The target was the UPF0178 protein BM613_11130 from Sulfoacidibacillus.

Target sequence: MRIWVDADACPRGALAIIKEQAMLHGIEITTVSNYNHDLQGSNHLTVDASAQAADMAIVSRMIKGDLVITQDYGLAALALARQGMAISPMGQEFTPQNIDHLLTMRAINAKVRRSSKHAKIRGPSARTREDDLNFQHTLIEVLLRMKSAD

Starting minibinder sequence: SIEELRKLQKFMVEQMKIDFFAQPIFYEDDLFFMVRVKKSKLDDVEDFLEENGFDYSVRPSNKDHVVIIVELKSDDSDEILDLYNELKEIANQ

The two are predicted to dock like this:
């Protein structure tokens, strides 16, 4: 079992947490990005900059029980369909029970943004200490379940 | 030392269970102790932490569990292990 990191949009604080927890739990990391990455104690896969390159690289290589860390709800849905697990760097766990709602809300927000030059749907603010603590807790909980599924 | 703390973290990872786990965590220059317990044990854990002068915060985990973030006064691995063992005993009562 391993952790797949969609590293193109993964905050530096989240990457540090993933590295530490993966080492403590004895789990391999593969980071995927359109740039070269030097995360000691991990594998890295550099892909081209196309929107689907990271998704394709991860989904084609992951197996049941792998964890995917991504902000992309589409990739998260694919990981769940492969019987993997998925979490965001903000500490949101994606589940079969919540993924359709999250995808729907993303599509609604994108449509509102496109249809109004005055729309004020804000993205997340700068990452905070609470965001790092939330991600740490979510990651530890998921890693515990990965070990139990073995 | 950092090496002693990492050995303690690995020990605690090996002991993790659904109804109780704990881990020292670093955030910037601060050291915290993250603890998960059943909601039914929260009052006893809070009483212990307050009696021993720890600052802490509580956050939800799932419907049956809570997470407690304890501010650590010291990076001494023996003191952290003692805290771990006390909390583990309370959680297993």

All structures and binding effects here are computed predictions that only experiments could confirm.

The first step, R6Q, changed an arginine in the binder's first helix that only grazed target L24. The variant ranked about the same, so the starting design remained the parent sequence. Glutamine brushed L24 just as lightly, suggesting that little depended on this contact.

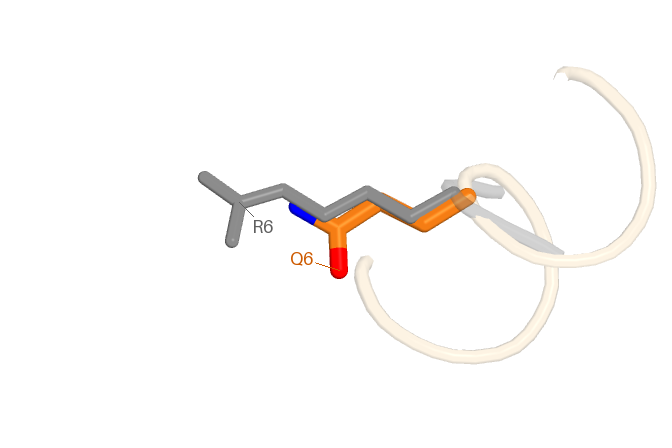
Close-up of R6Q, with the old side chain gray and the new one orange; target residues, blue elsewhere, are too distant to appear. Each close-up shows one of several predicted models, with close polar atoms joined by dashes; the text goes by what most predictions agree on, which may be fewer bonds.

Further along that helix, Q9R replaced a glutamine that rested against target L24. It ranked worse and was dropped. The complex could not be modelled reliably, which left no new contacts to explain the loss, though a longer, charged side chain may have been a poor neighbour for leucine.

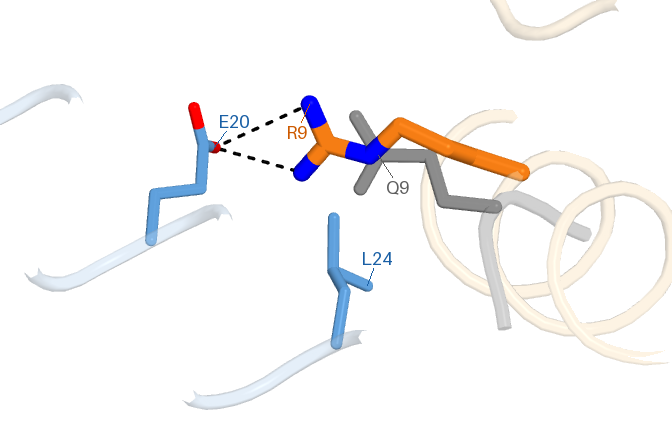
Q9R, shown with target residues E20 and L24.

Step three, D30A, removed a carboxylate on the binder's second strand that lay just within reach of target R129. The ranking was essentially unchanged, and the parent sequence stayed. Alanine made no lasting contact with the target, so the opposite charges had probably contributed little in this setting.

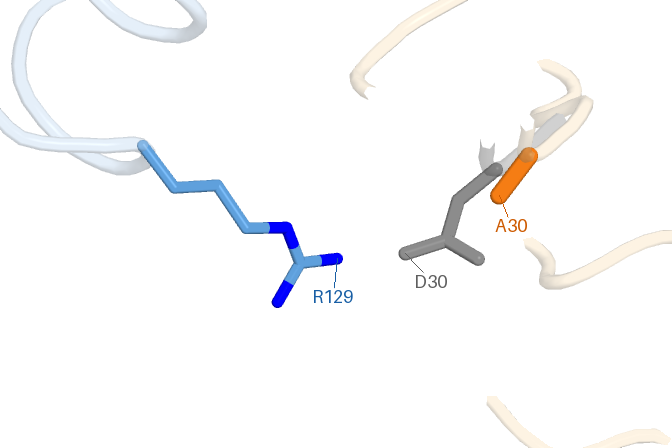
D30A beside target R129.

On the same strand, F32Y added a hydroxyl to a ring that lay against target R129. This ranked level with the parent sequence and was not adopted. The tyrosine hydrogen-bonded to R129 in place of the packing contact, apparently an even trade.

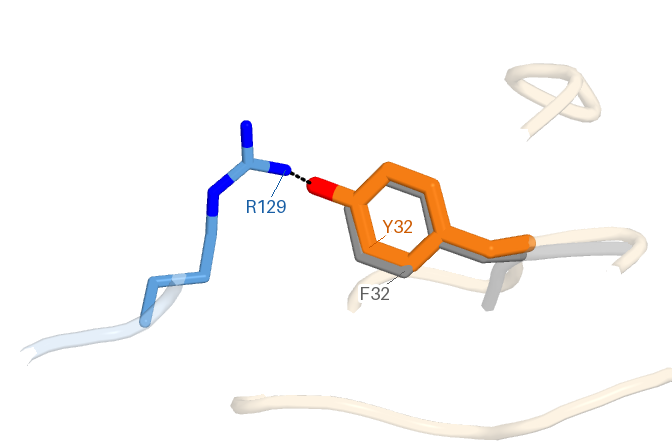
F32Y with target R129.

In step five, Q23F put an aromatic ring on the first strand, where the binder's glutamine had hydrogen-bonded to target Q21. The design ranked far worse and was discarded. No dependable binding mode emerged. Phenylalanine cannot replace an amide's hydrogen bond and needs more room, and either could have been responsible.

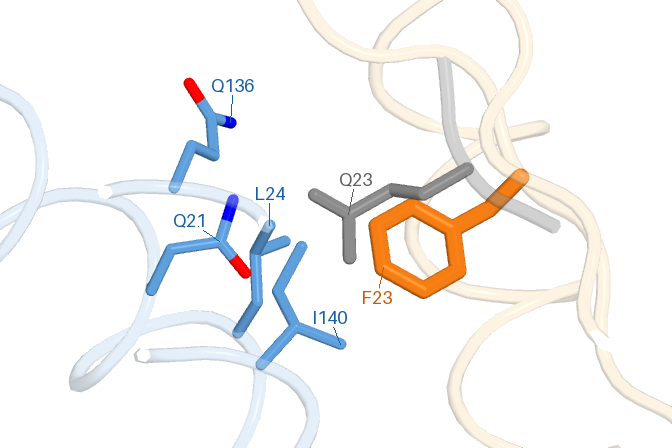
Q23F among target residues Q21, L24, Q136 and I140.

Next came M34Y, at a second-strand methionine that nestled against target Q136 and H137. It ranked neither better nor worse, and methionine was retained. The tyrosine leaned on target H137 and I140 and hydrogen-bonded to E141. Around it, binder F32, R36 and R59 picked up contacts with target L133, L144 and H137, respectively. However, binder M16 and F21 lost touch with target I140, and binder Y27 lost its hydrogen bond to the backbone of target R129. The larger side chain seemed to rearrange the interface for no net gain.

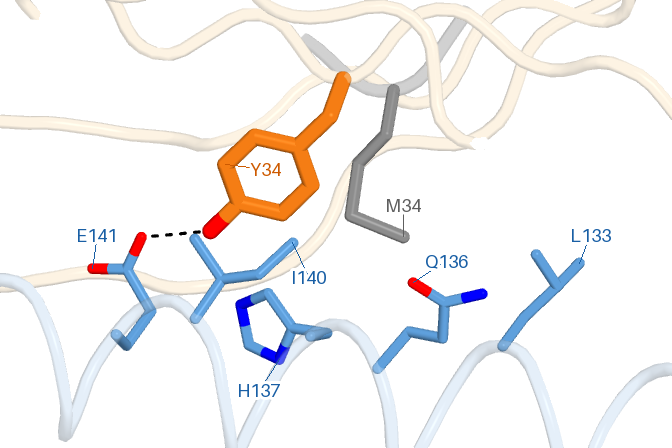
M34Y with target L133, Q136, H137, I140 and E141.

Step seven, R59A, cut back a third-strand arginine that formed a salt bridge with target E130. The result ranked worse, so the arginine stayed. The variant's placement on the target was uncertain, but alanine cannot pair with glutamate, and losing that attraction was a plausible cause.

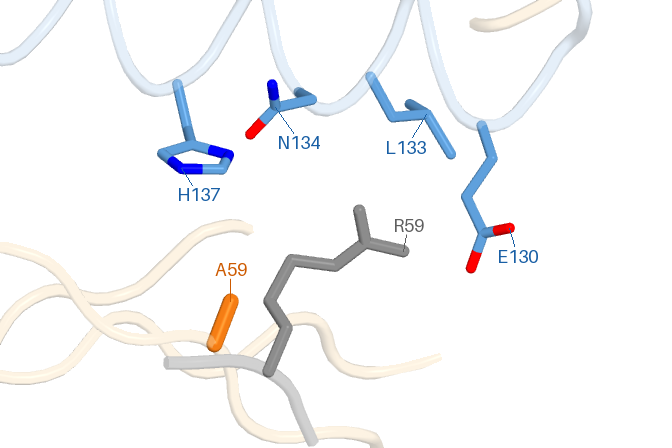
R59A and target residues E130, L133, N134 and H137.

Back in the first helix, V13M lengthened a side chain that sat against target L24 and H25. This mutation ranked much worse and was set aside. There was no trustworthy model of the complex to inspect. Since both side chains are hydrophobic, shape was the likelier problem, with compact valine fitting a space that methionine perhaps could not.

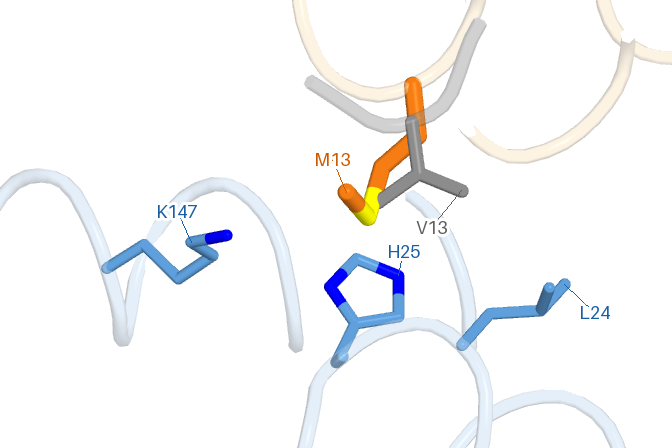
V13M near target L24, H25 and K147.

The ninth step, V67E, introduced a charge on the fourth strand, where valine had touched target H137. It ranked worse than the parent sequence and went no further. The bound arrangement was unresolved. A carboxylate here might have been costly to shield from water, or repelled by nearby target E141.

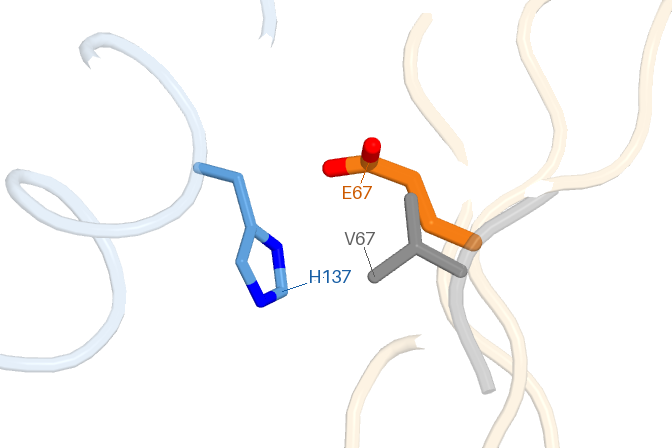
V67E beside target H137.

Y27F took the hydroxyl off a first-strand tyrosine that lay against target R129 and D132 and hydrogen-bonded to D132 and the R129 backbone. The ranking hardly moved, and the parent sequence kept its tyrosine. Phenylalanine preserved the packing without the hydrogen bonds, which suggested that the ring supplied most of this position's value. Exposed hydrogen bonds often add little, because water can satisfy the same groups.

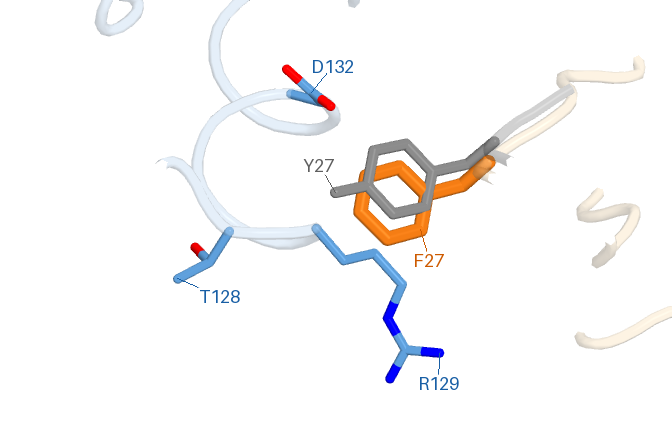
Y27F with target T128, R129 and D132.

Step eleven combined two mutations, M34I/S57R. The methionine had contacted target Q136 and H137, while the serine, on the third strand, had no consistent partner on the target. The pair ranked better and became the new parent sequence.

Isoleucine kept the methionine's contacts, and the new arginine reached target E130 to form a salt bridge. Binder F32 also settled against target L133, while hydrogen bonds from binder Y27 to the target R129 backbone and from binder S61 to target H137 disappeared. The added charge pair was an appealing explanation, but isoleucine's preference for strands could also have helped. Neither mutation was tested alone, so the credit could not be assigned.

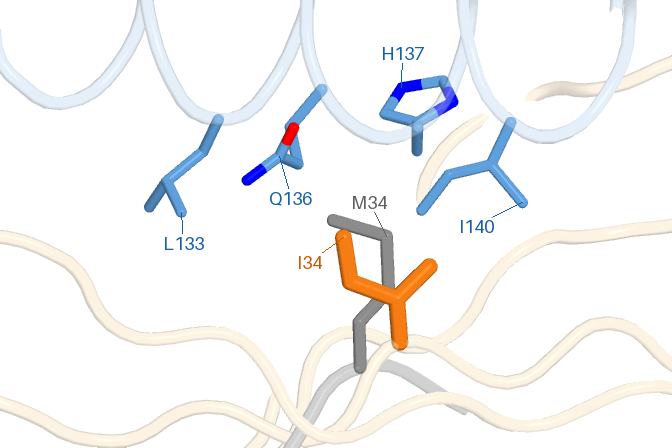
M34I with target L133, Q136, H137 and I140.

On that background, F21H altered a first-strand ring that lay across target I140, E141 and L144. The variant ranked far worse, and phenylalanine was kept. Histidine held on to I140 alone, and although binder R36 gained contact with target L144, binder K10 parted from target L24. The smaller, more polar ring probably covered the target's hydrophobic patch poorly.

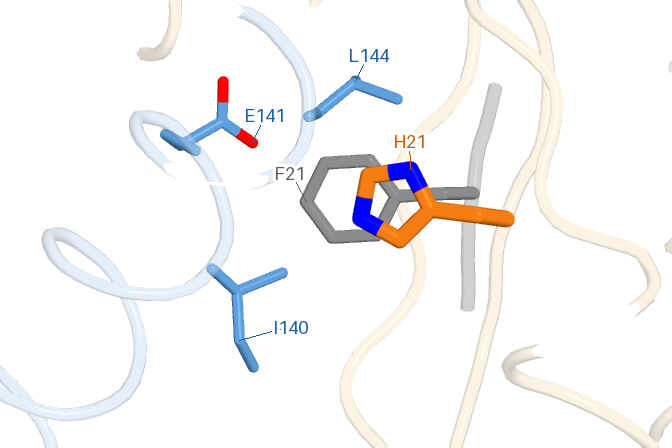
F21H alongside target I140, E141 and L144.

Step thirteen returned to F32Y, with the phenylalanine now touching both R129 and L133 of the target. This time it ranked better, and it joined M34I/S57R in the parent sequence. The tyrosine hydrogen-bonded to R129 while its ring stayed on L133, and binder E28 gained a salt bridge to the same arginine. The L133 contact had been absent in step four, so the intervening mutations may have positioned the residue to use both ring and hydroxyl. A neutral result in one background had not settled the mutation's worth in another.

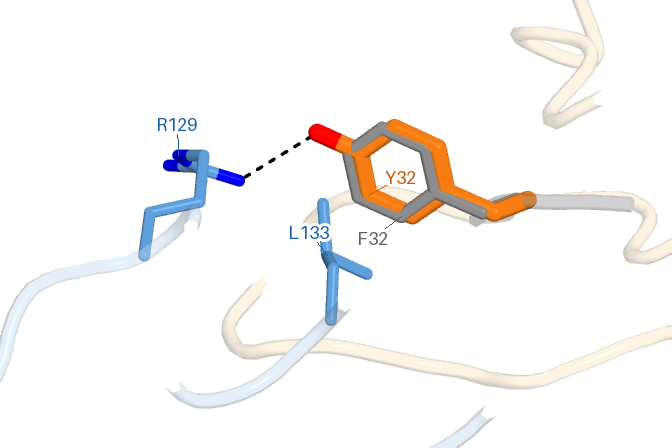
F32Y with target R129 and L133.

F11E then swapped an aromatic residue for an acidic one at a first-helix position with no stable target contact. It ranked about equally and was not carried forward. Glutamate did not engage the target either. Contacts of binder R6 with target M23 and binder K10 with target L24 were lost, apparently at little cost.

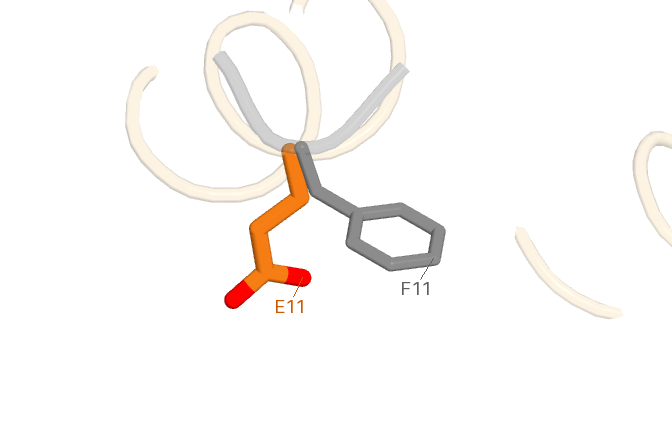
F11E, with no target residue near enough to be drawn.

In step fifteen, V67G removed the fourth-strand side chain that rested on target H137. The design ranked better and was kept. Glycine only skimmed H137, but binder R57 gained a hydrogen bond to target N134, and binder R59 lay against that asparagine and bonded to its backbone. In the first helix, binder R6 and K10 lost their contacts with target M23 and L24, and the backbone of binder V13 lost a hydrogen bond to target K147. Removing the valine may have let the neighbouring strand's arginines settle closer to the target helix. That would also fit the earlier result with glutamate, which added length and charge here.

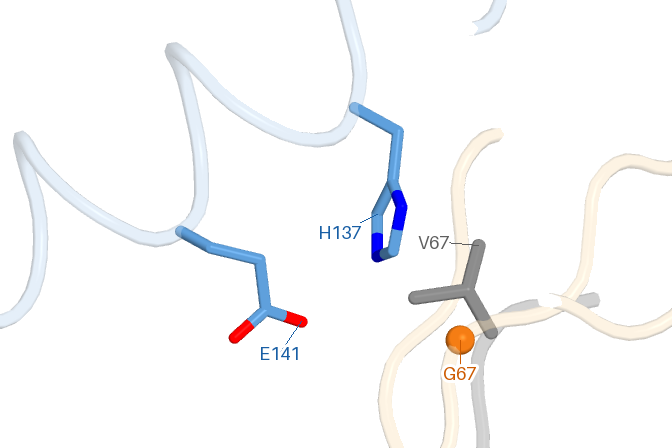
V67G near target H137 and E141.

The best design overall carried F32Y/M34I/S57R/V67G. It ranked far better than the starting design, and its interface was predicted with confidence.

Final sequence: SIEELRKLQKFMVEQMKIDFFAQPIFYEDDLYFIVRVKKSKLDDVEDFLEENGFDYRVRPSNKDHVGIIVELKSDDSDEILDLYNELKEIANQ

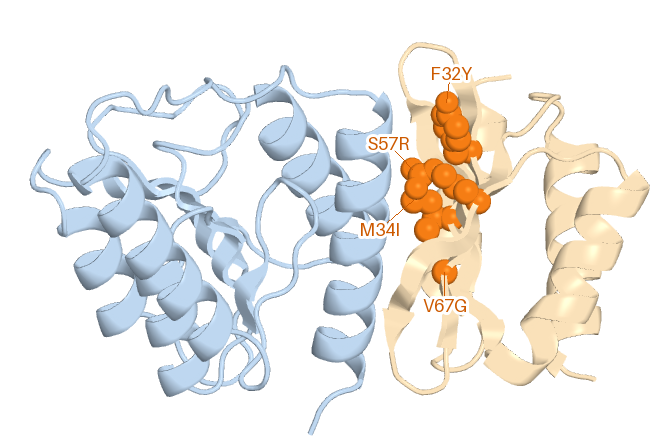
The whole final complex, with the target pale blue, the binder pale orange and the side chains that differ from the start as orange spheres.

Taken together, the predictions favored a binder that laid its sheet along the target helix containing R129 through L144, pairing hydrophobic cover with complementary charges. They preferred a large nonpolar ring at binder position 21, over target I140 and L144, and accepted either tyrosine or phenylalanine at position 27. Once M34I/S57R was present, they favored tyrosine at 32, spanning target R129 and L133. Position 34 accommodated several largely hydrophobic side chains against target H137. In the final model, binder R36 paired with target E141, binder R57 and R59 engaged the target's polar stretch from E130 to T138, and binder E28 and D30 met target R129.

The predictions also favored modest side chains elsewhere on the binder: glutamine at 23 to hydrogen-bond with target Q21, compact valine at 13 against target L24 and H25, and, in the final background, glycine at 67. The changes they argued against were a longer side chain at 13, an aromatic ring at 23, a small polar ring at 21, a positive charge at 9, a negative charge at 67 and loss of the arginine at 59.